# Side-chain replacements in a nanobody against a Cyclobacterium oxidoreductase

The nanobody covers a patch of helix, strand and loop on a molybdopterin-dependent oxidoreductase from Cyclobacterium, where hydrophobic side chains lie among charged ones. All structures and binding effects described here come from computational prediction, with no laboratory measurement.

Target, possibly one domain of the protein: MHGLLPQPIELTMDAVRQTGVREVEVLGKGGEKVRYKGVNLSAVLKEAGAPLGEALRGQNMAQYLVVRARDGYRVVFSLAEIDPALTDQVVLLAFLSNGEPLGPGVGPFRLVVPQDKRQARWVREVTDIEVKIAKE

Starting nanobody: QVQLVESGGGLVQAGGSLRLSCAASGSVSGIIGVGWYRQAPGKQRELVATIFIGEPPEYADSVKGRFTISRDNAKNTVYLQMNSLKPEDTAVYYCRHILLRRNGILDYWGQGTQVTVSS

Numbering is sequential along each chain. Every replacement is in the nanobody, and each round is compared with the parent, the best design up to that point.

## Round 1: I53L/N103S

In CDR2, I53 forms a backbone-to-backbone hydrogen bond with target V21. In CDR3, N103 grazes target I9 and P108. The variant is predicted to bind more tightly and becomes the parent.

L53 keeps the hydrogen bond, while S103 makes no steady contact. Nanobody I98 gains target L96, and nanobody L100 trades target F109 for I9 and V16. This repacking may explain the gain.

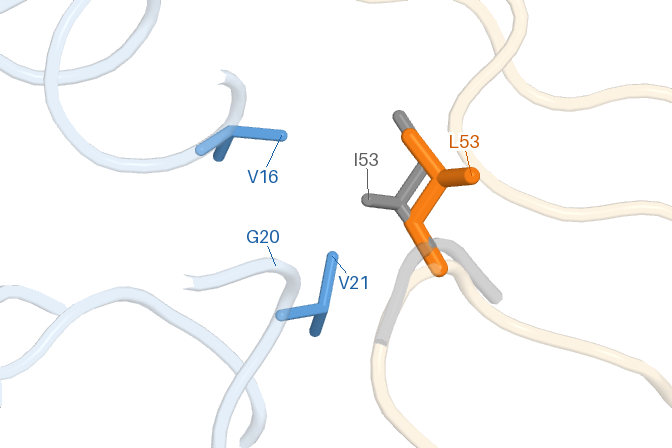
I53L near target V16, G20 and V21, with the old side chain gray, the new one orange and target residues blue. In every panel, a dashed line is a polar contact in that particular model; a bond that most other predictions lack is treated as absent in the text.

## Round 2: I32Y/I105Y

I32 in CDR1 rests against target V21 and F95, and I105 in CDR3 against F95, P101 and F109. With both replaced, the nanobody is predicted to bind much more weakly and is discarded. No reliable complex emerges, perhaps because tyrosine is too bulky or polar for one or both sites.

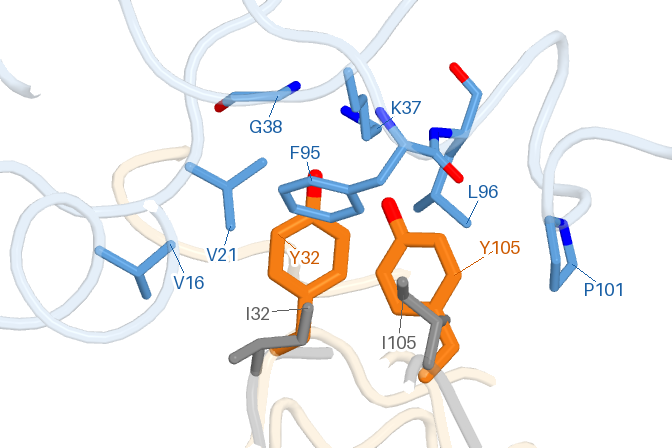
I32Y/I105Y overlaid on the parent's pose, near target V21, F95 and P101.

## Round 3: G54E/R102K

G54 in CDR2 brushes target G20 and R22. R102 in CDR3 lies against target E10 and M13, forming a salt bridge with E10. Predicted binding is much weaker, so the parent stays.

Neither new residue holds a steady contact, and L53 loses its hydrogen bond to target V21. Lysine may lack arginine's reach, and replacing the flexible glycine may distort CDR2.

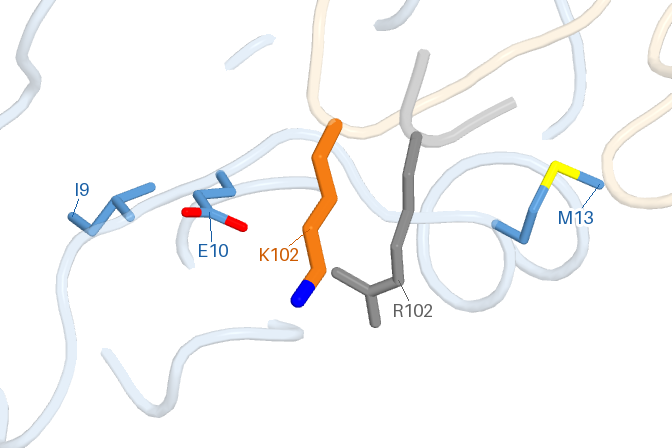
R102K beside target I9, E10 and M13.

## Round 4: E55F/R102M

E55 in CDR2 pairs with target K37 but sits near the like charge of E23. R102 pairs with target E10. This variant is predicted to bind more weakly and is dropped.

F55 lies against target E23 and K37, and nanobody E58 gains a salt bridge to K37. M102 only skims E10, so losing that charge pair is a plausible cost.

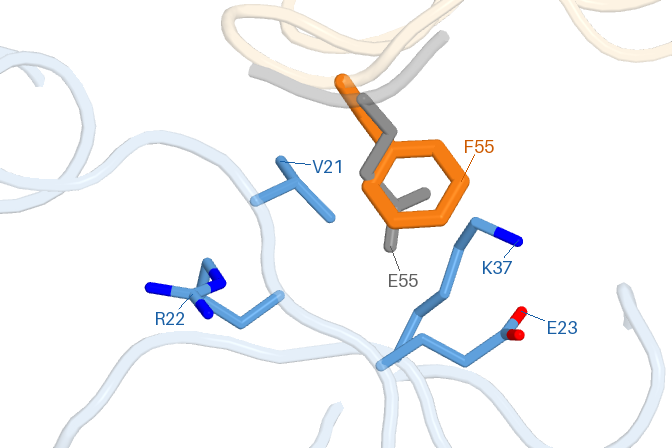
E55F among target V21, R22, E23 and K37.

## Round 5: R96W/L100I

In CDR3, R96 forms a salt bridge with target E100 and a hydrogen bond to the G99 backbone. L100 nestles against target I9, T12, M13 and V16. The prediction is for much weaker binding, with no dependable pose, and the parent remains. Tryptophan cannot supply the charge, and isoleucine's earlier branch may fit the helix poorly.

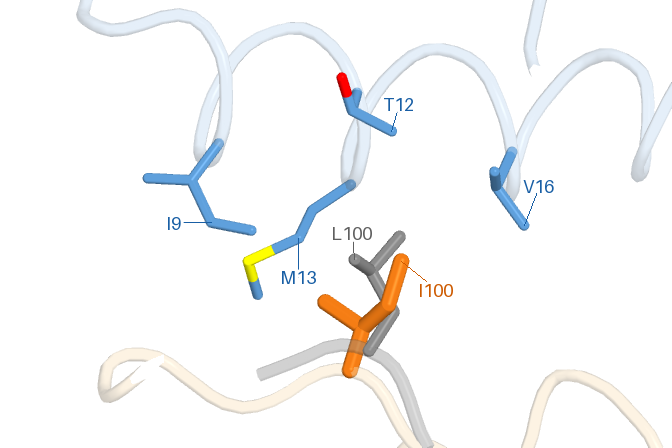
L100I overlaid on the parent's pose, near target I9, T12, M13 and V16.

## Round 6: L100A/I105S

L100 covers the target helix, and I105 covers target F95, P101 and F109. The smaller pair is predicted to bind much more weakly and is not kept. The model finds no convincing arrangement, probably because too little hydrophobic surface remains to seat CDR3.

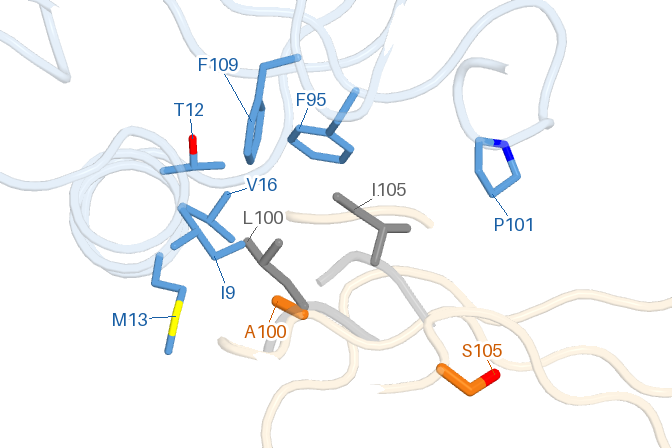
L100A/I105S overlaid on the parent's pose, near target M13, V16, F95 and F109.

## Round 7: R102W/G104N

R102 contacts target E10 and M13, while its CDR3 neighbor G104 grazes I9. The parent stands, as the variant is predicted to bind more weakly.

W102 finds no steady partner, and N104 only brushes target P108 and F109. Nanobody L100 shifts from target I9 and V16 toward L11. Little appears to compensate for the lost salt bridge.

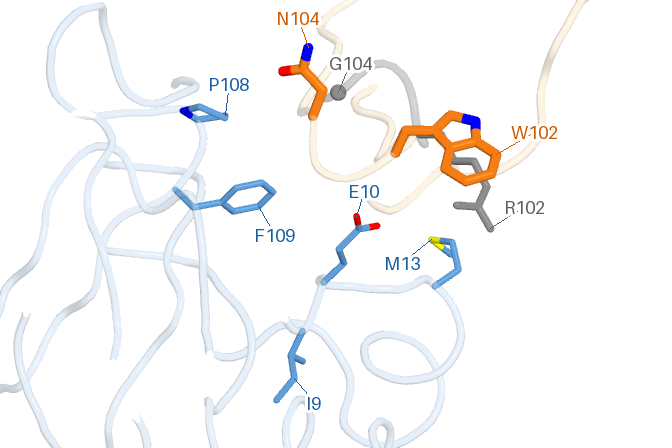
R102W/G104N near target I9, E10, M13, P108 and F109.

## Round 8: F52M/I105F

F52 in CDR2 sits against target V21, K37 and L96, and I105 against F95, P101 and F109. Modelled binding is much weaker, the placement is uncertain, and the variant is set aside. Both new residues are hydrophobic, which suggests that shape also matters at one or both positions.

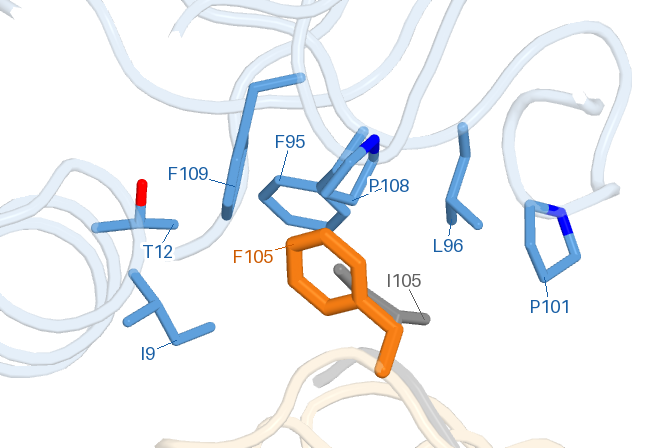
I105F overlaid on the parent's pose, near target F95, P101 and F109.

## Round 9: R96V/R102N

R96 pairs with target E100, and R102 with target E10. Without these arginines the nanobody is predicted to bind much more weakly, so the parent is retained. No credible pose results, consistent with short, neutral side chains being unable to hold either glutamate.

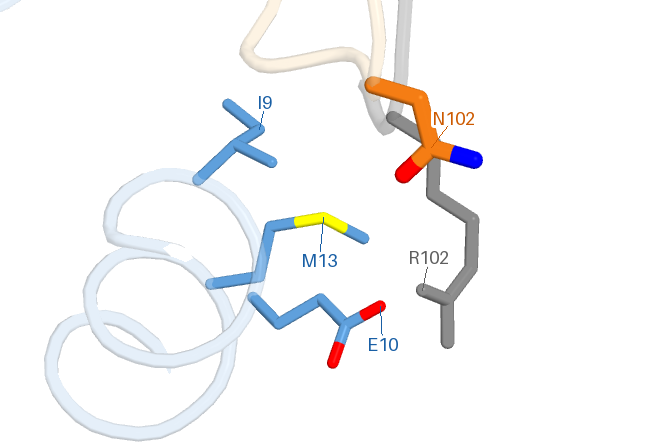
R102N overlaid on the parent's pose, near target I9, E10 and M13.

## Round 10: L53F/E55L

L53 holds target V21 through its backbone, and E55 lies between the opposite charges of target K37 and E23. This combination is predicted to bind more tightly and becomes the new parent.

F53 keeps the hydrogen bond and adds packing against target V16, R17 and G20. L55 rests on V21 and K37, while nanobody E58 takes over the salt bridge to K37. Added packing and less repulsion from E23 probably help, although the two replacements cannot be credited separately.

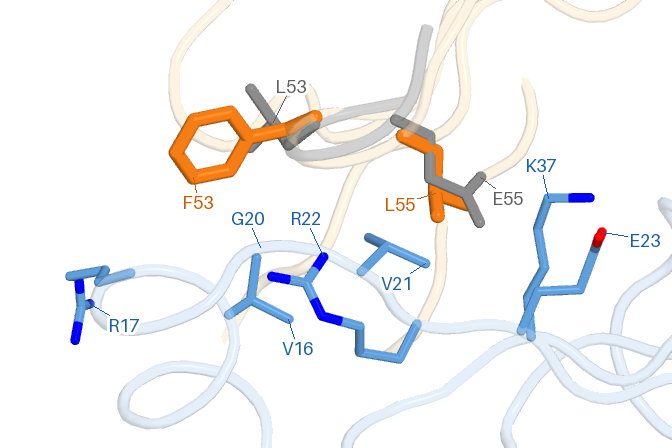
L53F/E55L near target V16, R17, G20, V21, E23 and K37.

## Round 11: F52Q/R96L

F52 covers target V21, K37 and L96, while R96 engages target G99 and E100. The variant is predicted to bind much more weakly, lacks a trustworthy pose and is discarded. A polar residue at a hydrophobic site and a hydrophobic residue at a charged one are both likely mismatches.

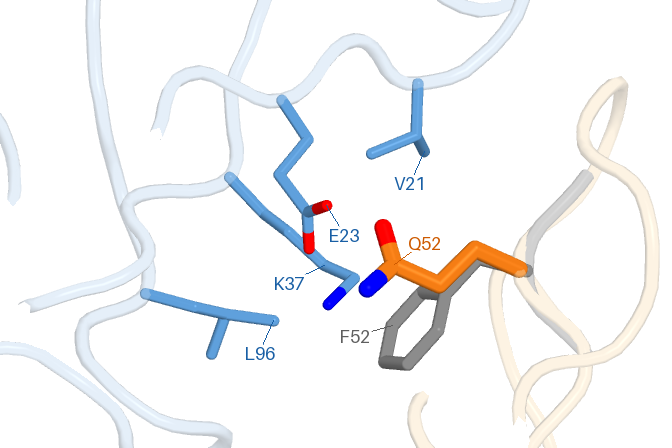
F52Q overlaid on the parent's pose, near target V21, E23, K37 and L96.

## Round 12: R96L/R102M

R96 and R102 form the salt bridges to target E100 and E10, respectively. Much weaker binding is predicted, leaving the parent in place.

Nanobody L96 has no steady contact, and M102 lies against target I9 and E10. Nanobody I98 and L100 lose target L96 and V16, respectively. The arginines may therefore also position the hydrophobic residues between them.

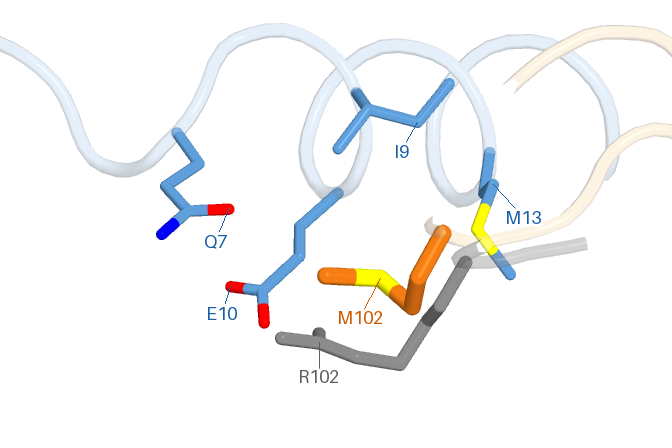
R102M near target Q7, I9, E10 and M13.

## Round 13: G54Y/E58F

In this parent, G54 makes a backbone hydrogen bond to target R22. E58 in CDR2 pairs with target R35 and K37, despite nearby E23. The aromatic pair is predicted to bind much more weakly and is dropped. The pose is unresolved, but phenylalanine cannot form those salt bridges, and tyrosine may strain the loop.

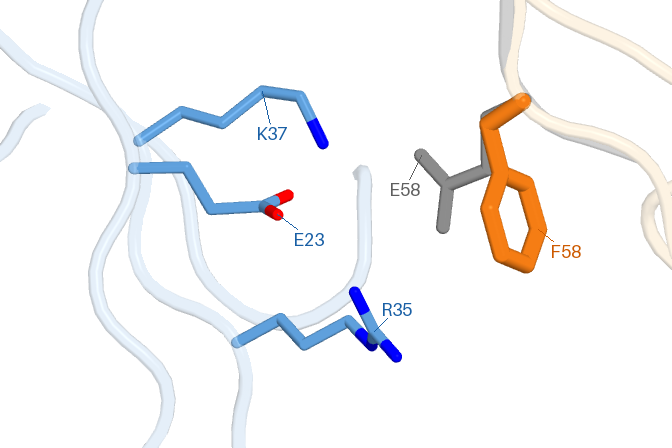
E58F overlaid on the parent's pose, near target E23, R35 and K37.

## Round 14: G54F/R102K

G54 bonds to target R22 through its backbone, and R102 contacts target E10 and M13. Binding is again predicted to be much weaker, and the parent stays.

F54 lies against target T19, G20 and R22, but its neighbors F53 and L55 lose V16 and K37, respectively. K102 touches M13 without pairing with E10. A side chain at 54 may displace the packing around it.

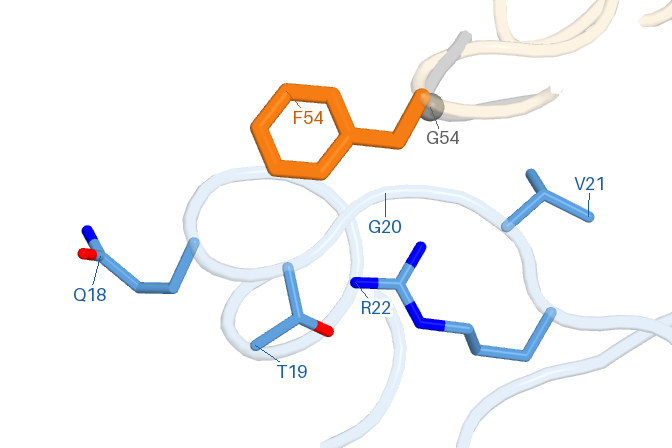
G54F beside target T19, G20 and R22.

## Round 15: L100V/R101F

L100 contacts target I9, T12, M13 and V16, whereas R101 in CDR3 only skims I9 and M13. The variant is predicted to bind much more weakly and is not carried forward.

V100 retains I9 and M13 but misses T12 and V16, and F101 merely grazes I9. Valine seems too short, although removing R101 may also contribute.

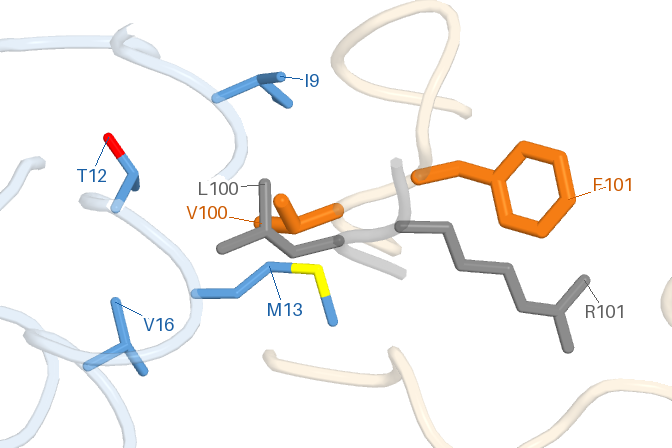
L100V/R101F near target I9, T12, M13 and V16.

## Round 16: I32K/R96K

I32 rests on target V21 and F95, and R96 engages target G99 and E100. With two lysines, predicted binding is much weaker and no firm pose appears, so the parent remains. Lysine at 32 would put charge against hydrophobic residues, and at 96 it may not reproduce arginine's hydrogen bonding.

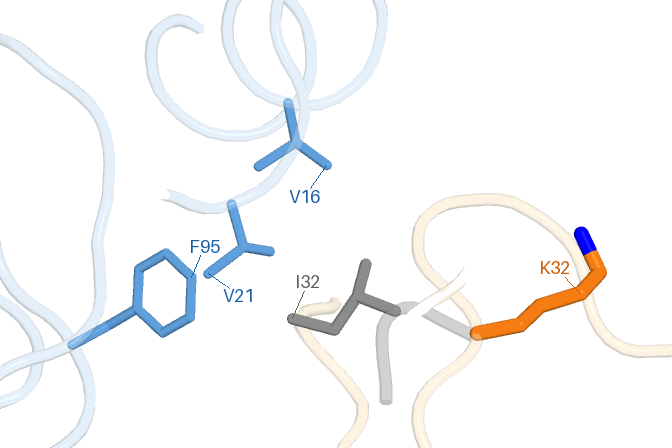
I32K overlaid on the parent's pose, near target V16, V21 and F95.

## Round 17: I32L/E58Q

I32 touches target V21 and F95, while E58 pairs with target R35 and K37. Though conservative, these replacements give a design predicted to bind much more weakly, and it is discarded. With no reliable complex, the cause could be the lost charge, leucine's different branching, or both.

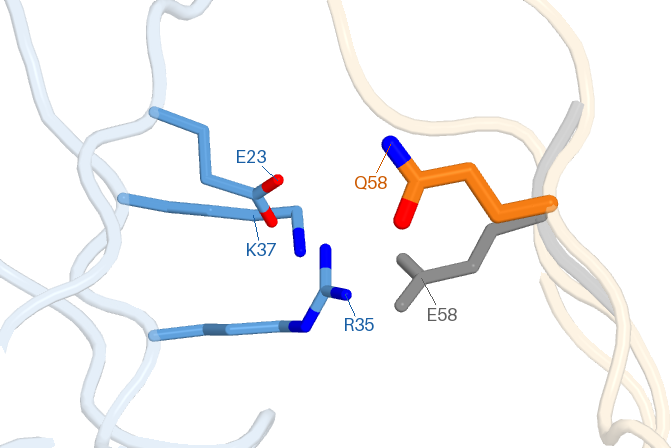
E58Q overlaid on the parent's pose, near target E23, R35 and K37.

## Round 18: I98R/R102M

I98 in CDR3 lies against target L96, and R102 contacts target E10 and M13. The variant is predicted to bind more weakly, so the parent is kept.

R98 still touches target L96 and bonds to the G99 backbone, but nanobody R96 loses that same bond. M102 rests on target I9. The new arginine appears only to take over an existing interaction, while the E10 salt bridge disappears.

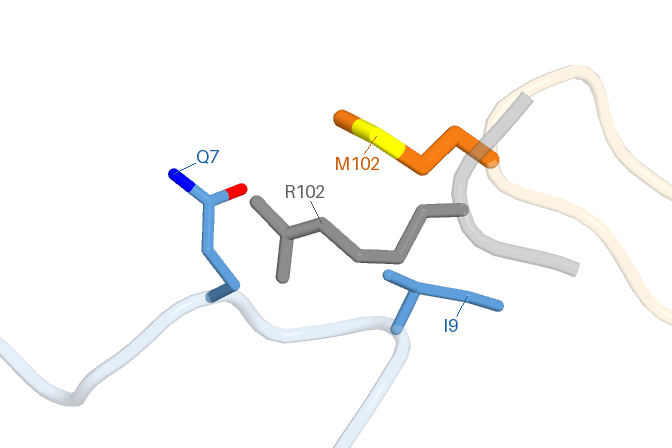
R102M near target Q7 and I9, with the parent overlaid on the variant's pose.

## The final design

The best design comes from round 10 and carries I53F/E55L/N103S relative to the start. It is predicted to bind much more tightly than the starting nanobody, and its interface is modelled with confidence.

Final nanobody: QVQLVESGGGLVQAGGSLRLSCAASGSVSGIIGVGWYRQAPGKQRELVATIFFGLPPEYADSVKGRFTISRDNAKNTVYLQMNSLKPEDTAVYYCRHILLRRSGILDYWGQGTQVTVSS

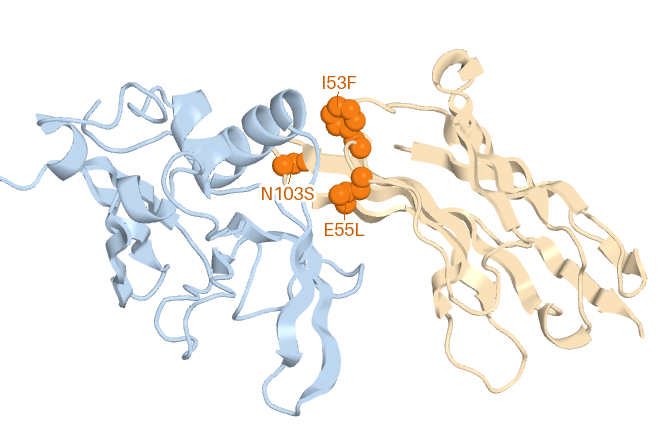
The final complex, with the target pale blue, the nanobody pale orange and side chains that differ from the start as orange spheres.

## What the predictions favor on this target

Because replacements came in pairs, preferences at single positions are inferences. The predictions favor closely fitted hydrophobic side chains: nanobody I32 and I105 on target F95, F52 and I98 on target L96, and L100 along the target helix. In CDR2 they favor an aromatic residue at 53 against target V16, R17 and G20, glycine at 54, and leucine at 55 against target V21 and K37. Position 103 accepts a small serine.

Around this packing, they favor arginines at 96 and 102 for target E100 and E10, and glutamate at 58 for target R35 and K37. They disfavor removing these charges, substituting lysine for those arginines, adding a side chain at 54, or reshaping 32, 52, 100 and 105, even with chemically similar residues.